The binder, a nanobody, covers a largely helical surface of NHP2-like protein 1, where exposed leucine and isoleucine side chains lie among polar and charged ones, and extends onto a neighbouring strand and loop. All structures and effects on binding described here come from computation, not from experiment.

Target sequence: LLLTNRNSADSVVNPKAYPLADATLSKTILDLVQQAANYKQLRKGANEATKTLNRGISEFIVMAADAEPLEIILHLPLLCEDKNVPYVFVRSKQALGRACGVSRPVIATSVTIKEGSQLKPQIQSVQMAIERLLV

Starting nanobody: QVQLVESGGGMVQPGGSLRLSCAASGFTFDDYPMSWVRRAPGKGPEWVSVILAKSNLTSYADSVEGRFTISRDNAKNTLYLQMNSLKPEDTALYYCARIDYIDDSSAKIYWGQGTQVTVSS

In silico complex, binder last:
């Protein structure tokens, strides 16, 4: 049994958690998730993320690479590609939960479309950063 | 009352083929992504494949890509796994799985009883 330290920047992450945000982008994404929660532009959970994608109301999807098992959320990348919605993994479901304003882990979130949103520039910046990860 | 019943397993020589079926009942089958999961002796579960509910997009574990094909017939509430070019390492108990998200952080996984696939010379 070989274990790696999941808290280090070089921690082994399931390669299916692609694309994975680095530490800097992760902080930007998590800060935006928190603001989205405050502006009522956030849906929490894999079920809610799925619903927003099917309804065409998602700006982008954030997932946690340490979901156990990861495969319970791997339909989301497929759905995002089908709907042309950017998606990204952050390392920690605990961190994603805190960004969502809850004391429990969260394995997926959807930042939703809101007409006239004050967050639009930040959302667009994150969407562009996610697209650069796919190169 | 979710029920998943796998069938179609058996013994086969390396290079052979099998087709697994999963009969689903107790839920609206075509609303859910469905998966095949296998458990080899002494090992934990390995997700083999997933198929989306509406678009029928699919994904596979690296170890089976190109050899296995997941499909579904929503009219018959049936999930399939076509397994070609079977290898001894494909020997496992194969489960049909539906994932139900309980809350933001967790899911309940509905399994059938599994169907045994044994690949040996």
């Amino acid at each position: 049994l070989l274990l790696t330290n999941r808290n280090s920047a070089d921690s082994v992450v399931n390669p299916k958690a692609y694309p994975l945000a680095d530490a800097t982008l992760s902080k930007t994404i998590l800060d935006l998730v928190q603001q989205a929660a405050n502006y009522k532009q956030l849906r929490k959970g894999a079920n809610e993320a799925t619903k927003t994608l099917n309804r065409g109301i998602s700006e982008f999807i954030v997932m946690a690479a340490d979901a156990e098992p990861l495969e319970i959320i791997l339909h989301l990348p497929l759905l995002c590609e089908d709907k042309n919605v950017p998606y990204v993994f952050v390392r920690s479901k605990q961190a994603l939960g805190r960004a969502c304003g809850v004391s429990r882990p969260v394995i997926a979130t959807s930042v939703t479309i809101k007409e006239g949103s004050q967050l639009k520039p930040q959302i667009q910046s994150v969407q562009m950063a996610i697209e650069r990860l796919l190169v | 009352q979710v029920q998943l019943v796998e069938s179609g397993g058996g013994m086969v020589q390396p290079g052979g083929s099998l087709r697994l079926s999963c009969a689903a009942s107790g839920f609206t089958f075509d609303d859910y992504p469905m998966s095949w999961v296998r458990r080899a002796p002494g090992k934990g579960p390995e997700w083999v494949s997933v198929i989306l509910a509406k678009s029928n997009l699919t994904s596979y574990a690296d170890s089976v890509e190109g050899r296995f094909t997941i499909s579904r017939d929503n009219a018959k509430n049936t999930l399939y796994l076509q397994m070609n070019s079977l290898k001894p390492e494909d020997t496992a108990l194969y489960y049909c799985a539906r994932i139900d998200y309980i809350d933001d952080s967790s899911a309940k996984i509905y399994w059938g009883q599994g169907t045994q696939v044994t690949v040996s010379s």

Residues are numbered sequentially along each chain, not by an antibody scheme. In the starting design, Pro33 of CDR1 and Leu52 and Leu57 of CDR2 lie along the target helix that carries His75, Leu78, Leu79 and Asp82, while framework Trp47 meets target Glu71. CDR3 gathers Ile99, Tyr101 and Ile109 around target Ile72, and its Asp104 and Ser105 run beside the target loop from Arg104 to Ile107.

Trial 1 mutates binder Ser105 to Tyr, and the variant ranks worse than the starting design. The serine rests against target Pro105 and hydrogen-bonds to its backbone. The variant cannot be placed reliably on the target, so it is only an inference that an aromatic ring is too bulky for this close approach.

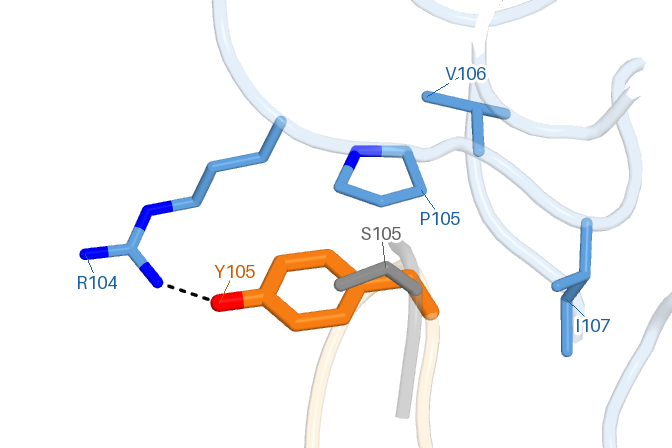
Binder Ser105 (gray) to Tyr (orange), with target Arg104, Pro105, Val106 and Ile107 in blue. Each close-up shows one of several predicted models, with close polar atoms joined by dashes; the text follows the consensus of the predictions, so the two can differ.

In trial 2, binder Tyr101 to Ser is predicted to bind worse. The tyrosine contacts target Ala46, Asn47, Ile72 and His75, with hydrogen bonds to His75 and the Ile72 backbone. No dependable model of the variant complex emerges, but serine is probably too short to span these residues.

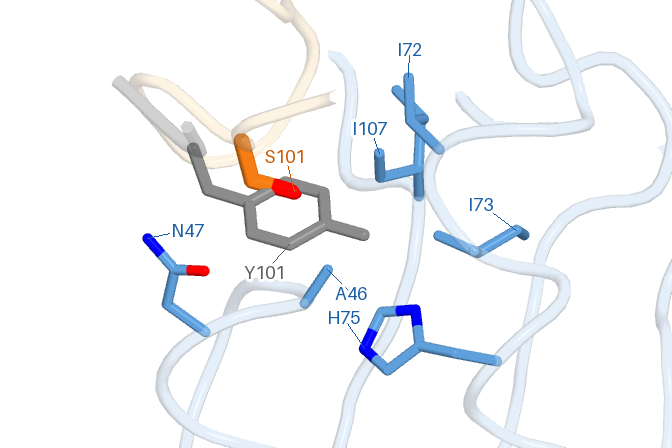
Binder Tyr101 to Ser, beside target Ala46, Asn47, Ile72 and His75.

Trial 3 changes the same Tyr101 to Asp, which ranks far worse. The binding geometry is again uncertain. Aspartate gives up the ring and may also put a charge where shedding water is costly.

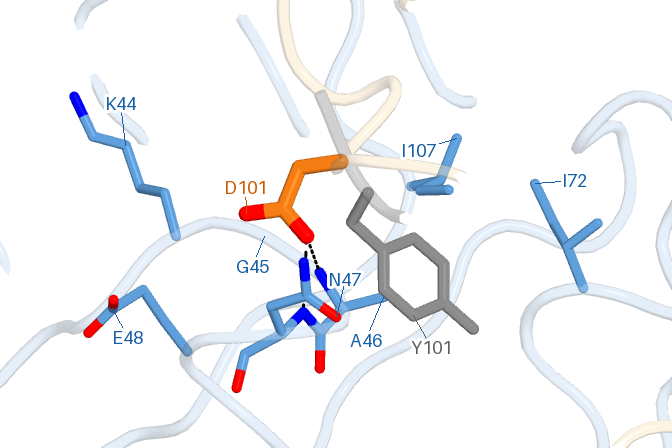
Binder Tyr101 to Asp, beside target Lys44, Ala46, Asn47, Glu48 and Ile72.

Mutating Leu52 to Tyr in CDR2, in trial 4, gives a design that ranks worse. The leucine lies against target His75, Leu78 and Leu79. A longer, rigid side chain may fit this helix face poorly, although the new contacts cannot be assigned with confidence.

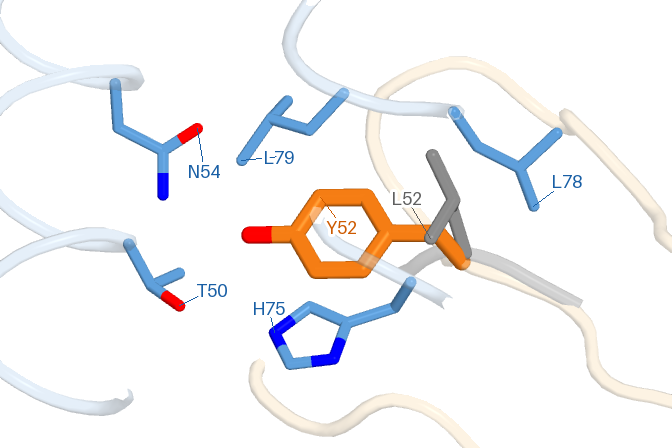
Binder Leu52 to Tyr, overlaid on the earlier design's pose, with target His75, Leu78 and Leu79.

Trial 5 shortens Ile99 to Val in CDR3, and the design is predicted to bind far better. Both residues touch target Ile72, and binder Tyr101 loses its hydrogen bond to target His75, so the contacts do not explain the gain. One carbon fewer may let the loop settle with less crowding. Val99 is carried forward.

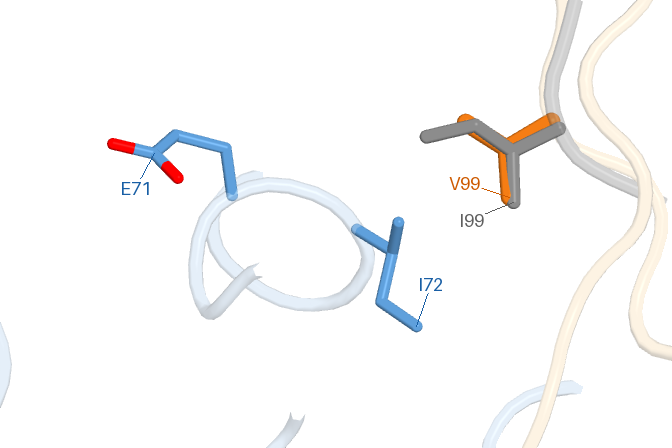
Binder Ile99 to Val, beside target Glu71 and Ile72.

In trial 6, binder Tyr101 to His ranks worse than the Val99 design. Histidine keeps the contacts with target Ala46, Asn47 and Ile72, including the hydrogen bond to the Ile72 backbone, and its own backbone bonds to Asn47. However, it no longer reaches target His75, and binder Asp104 loses contact with target Gly45. The smaller ring seems to fill the site less completely.

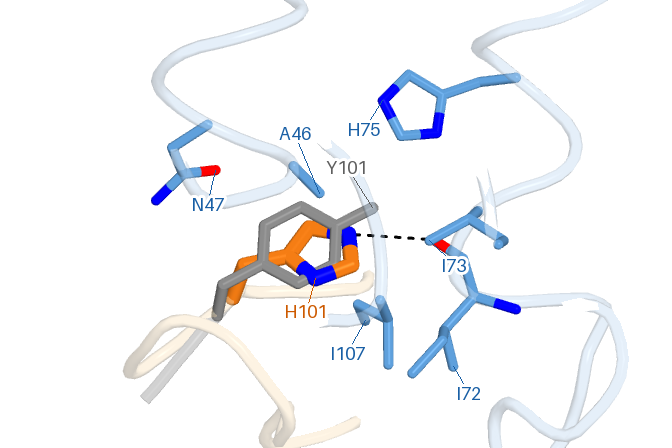
Binder Tyr101 to His, beside target Ala46, Asn47, Ile72 and His75.

Trial 7, Asp104 to Tyr in CDR3, ranks better. Tyrosine preserves the contacts with target Lys44 and Val106 and the main-chain hydrogen bond with target Ile107, while exchanging target Gly45 for Val102. The aspartate's salt bridge to target Arg104 goes, but binder Asp103 takes it over. The design plausibly gains nonpolar contact while keeping the arginine paired, and Tyr104 is retained.

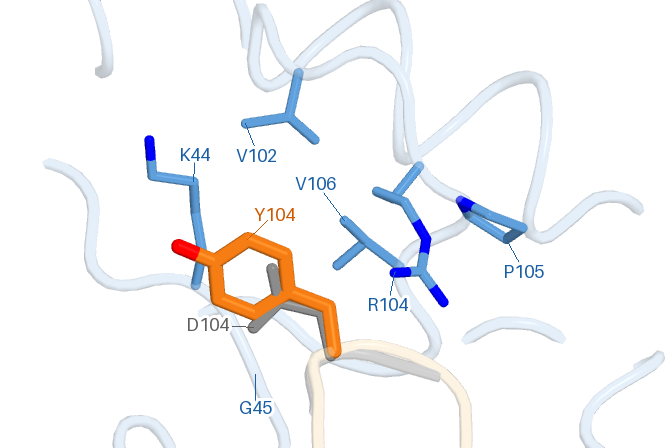
Binder Asp104 to Tyr, beside target Lys44, Val102, Arg104 and Val106.

With binder Val99 to Thr, trial 8 is predicted to bind far worse than the best design so far. Threonine has nearly the shape of valine and still touches target Ile72. The likely cost is a hydroxyl replacing a methyl next to a hydrocarbon side chain that offers no hydrogen bond.

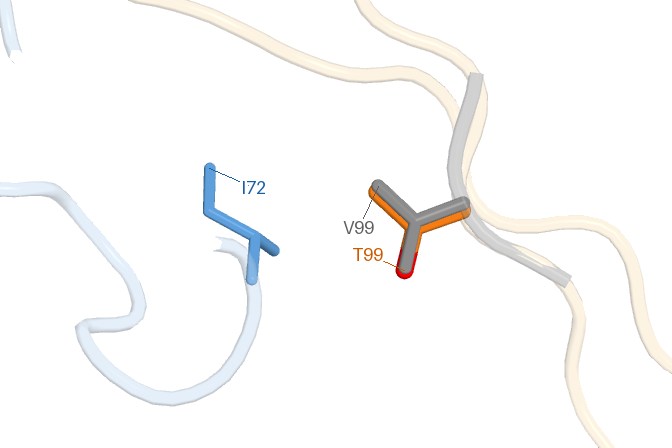
Binder Val99 to Thr, beside target Ile72.

Trial 9 takes binder Val99 to Met and also ranks far worse. Contact with target Ile72 persists, so contacts alone do not separate the variants. Taken with isoleucine and threonine, methionine suggests that this position needs to be both compact and nonpolar.

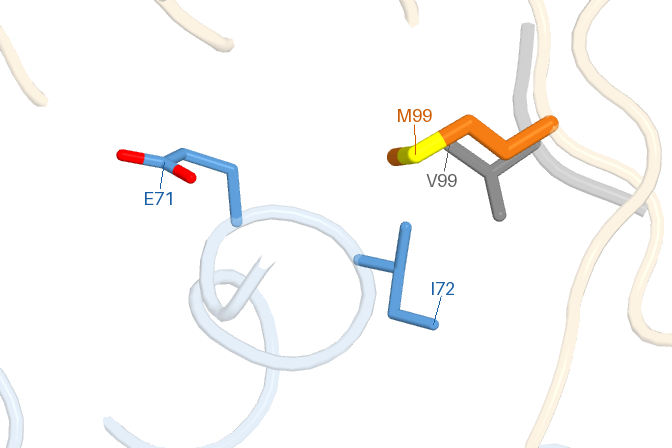
Binder Val99 to Met, beside target Glu71 and Ile72.

In trial 10, Thr58 to Ala in CDR2 is predicted to bind better. Either residue only grazes target Leu78, which leaves the improvement without an evident cause at the interface. Ala58 joins Val99 and Tyr104 in the best design so far.

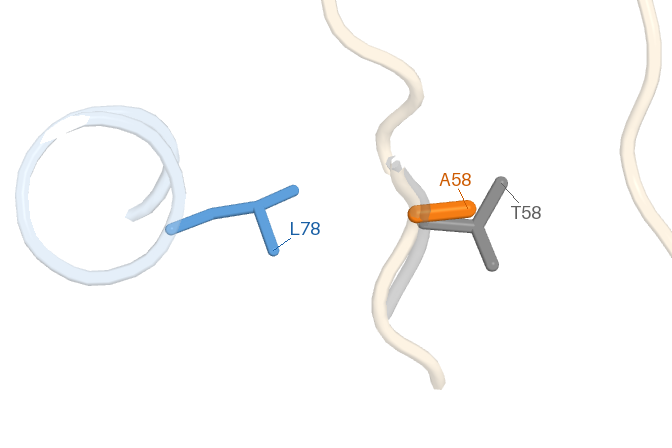
Binder Thr58 to Ala, near target Leu78.

Trial 11 enlarges binder Leu52 to Trp, and the result ranks far worse. In the best design so far, the leucine sits against target Leu78 and Leu79. The tryptophan variant has no trustworthy pose, but as with tyrosine, excess bulk against the helix is a reasonable explanation.

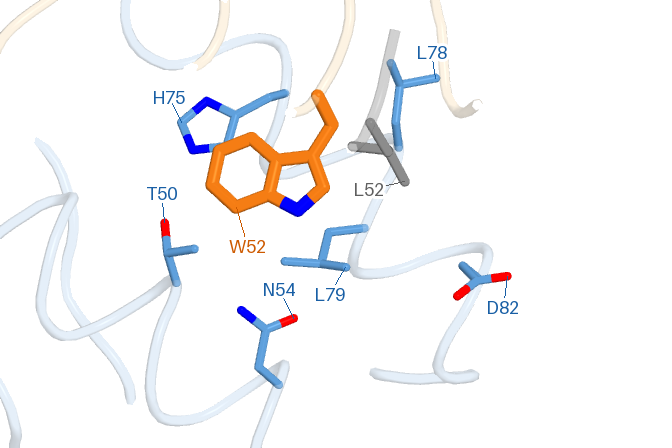
Binder Leu52 to Trp, beside target His75, Leu78, Leu79 and Asp82.

Pro33 to Leu in CDR1, the mutation of trial 12, ranks worse. Both side chains lean on target His75, so no lost contact accounts for the drop. Proline restricts the backbone, and its removal may leave the loop less well shaped for the target.

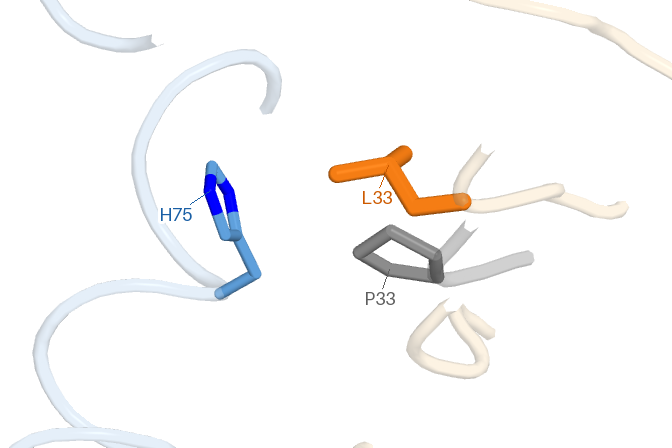
Binder Pro33 to Leu, beside target His75.

Trial 13 mutates binder Tyr101 to Thr and is predicted to bind far worse. Threonine touches target Ala46 and forms hydrogen bonds with Asn47, but loses target Ile72 and His75 altogether. The new polar bonds apparently cannot replace a ring that bridges both parts of the site.

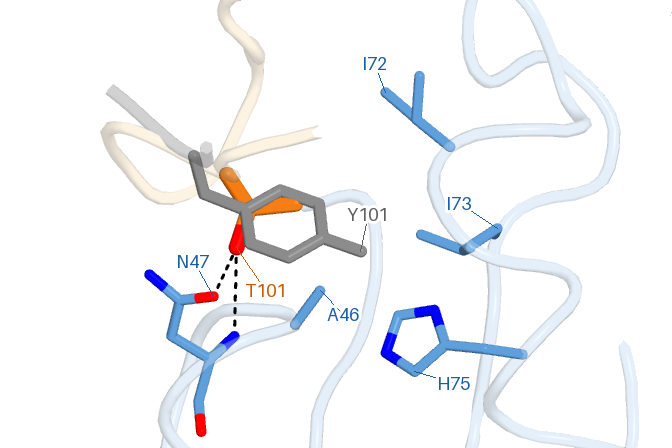
Binder Tyr101 to Thr, beside target Ala46, Asn47, Ile72 and His75.

In trial 14, Leu57 to His in CDR2 ranks about the same. Histidine keeps the leucine's contacts with target Leu78 and Asp82, reaches target Glu81, and hydrogen-bonds to both acids and the Leu78 backbone. Binder Ser55 also bonds to target Asp82, and binder Trp47 meets target Ile72. The cost of stripping water from the polar groups may cancel these gains, and Leu57 stays.

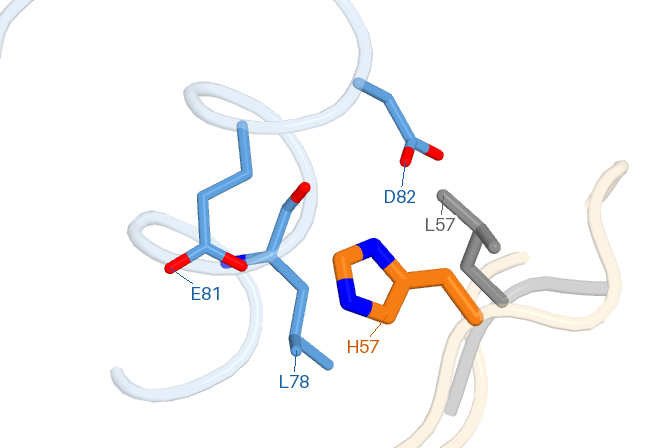
Binder Leu57 to His, beside target Leu78, Glu81 and Asp82.

Trial 15 repeats binder Leu52 to Tyr, now alongside Ala58, Val99 and Tyr104, and it ranks far worse. The tyrosine keeps target Leu79, trades Leu78 for His75 and hydrogen-bonds to target Asn54. In CDR3, Ser105 moves from target Pro105 to target Arg104, Ser106 bonds to that arginine, and Tyr104 loses its main-chain hydrogen bond with target Ile107. The larger residue may therefore shift the binder enough to disturb a distant part of the interface.

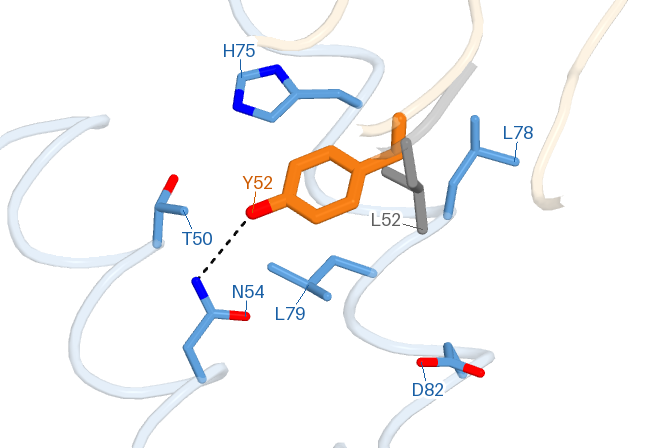
Binder Leu52 to Tyr, beside target Asn54, His75, Leu78 and Leu79.

Changing Ala107 to Gln in CDR3, in trial 16, yields a design predicted to bind worse. Both residues contact target Ile72. Elsewhere, binder Trp47 gains contact with that isoleucine, and target Lys16 gains a hydrogen bond with the backbone of binder Tyr60 and a salt bridge with binder Asp62. These additions do not explain the decline, which may reflect a larger, polar side chain beside target Ile72.

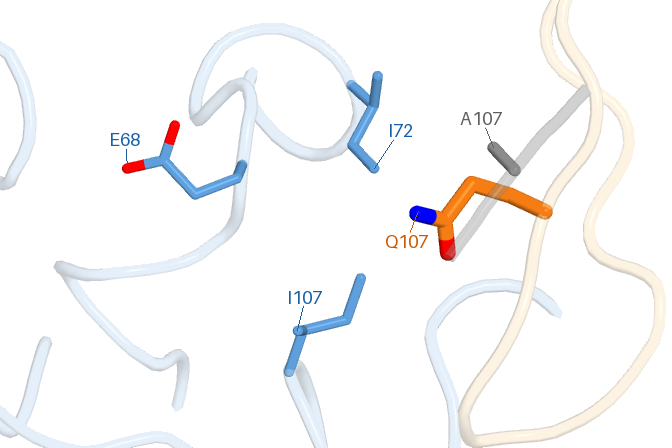
Binder Ala107 to Gln, beside target Glu68, Ile72 and Ile107.

Trial 17, Val50 to Glu in CDR2, ranks far worse. Valine only brushes target His75 and Leu78, whereas glutamate presses against His75 and is modelled with a hydrogen bond to its backbone. Binder Ile109 also picks up contact with target Ile72. Burying a carboxylate without a salt bridge probably outweighs these contacts.

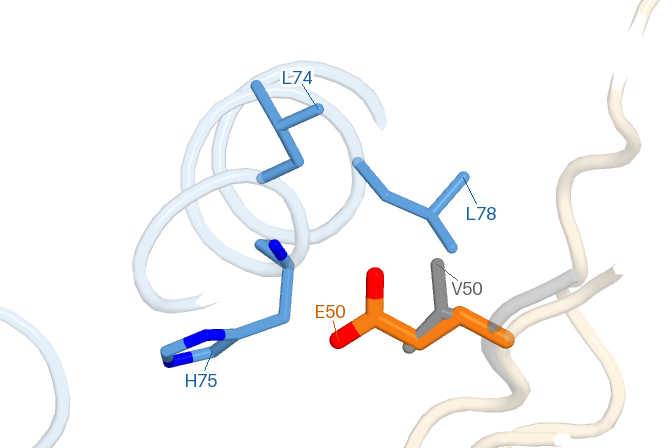
Binder Val50 to Glu, beside target Leu74, His75 and Leu78.

The best design overall is that of trial 10, which combines Thr58 to Ala, Ile99 to Val and Asp104 to Tyr. It is predicted to bind far better than the starting design, and its interface is modelled with confidence.

Final nanobody: QVQLVESGGGMVQPGGSLRLSCAASGFTFDDYPMSWVRRAPGKGPEWVSVILAKSNLASYADSVEGRFTISRDNAKNTLYLQMNSLKPEDTALYYCARVDYIDYSSAKIYWGQGTQVTVSS

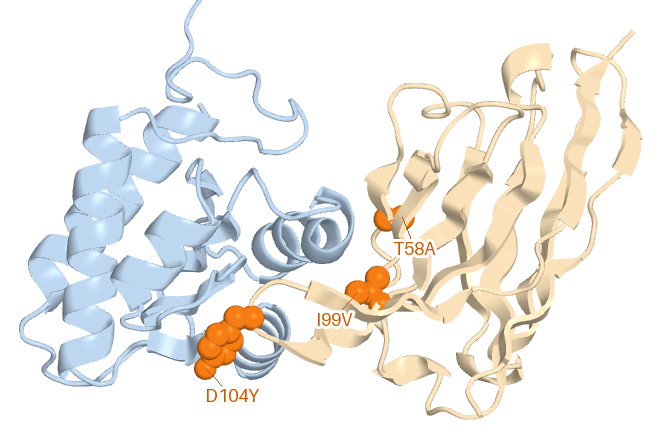
The final complex, with the target in pale blue, the binder in pale orange and the side chains of binder Ala58, Val99 and Tyr104 as orange spheres.

The predictions favor a binder that surrounds target Ile72 with small nonpolar side chains, Val99 and Ala107, and uses Tyr101 to bridge from target Ala46 and Asn47 to Ile72 and His75. At the target loop they favor binder Tyr104, with its main-chain hydrogen bond intact, flanked by an acidic Asp103 and a small Ser105. Along the target helix they favor binder Pro33, an aliphatic Leu52 and Ala58 at the margin, while position 57 accepts leucine or histidine. They disfavor aromatic bulk at binder positions 52 and 105, smaller replacements for Tyr101, longer or polar residues at 99 and 107, and a negative charge at 50. On this surface, added hydrogen bonds alone are not expected to improve binding, and side-chain size and nonpolar fit appear to matter more.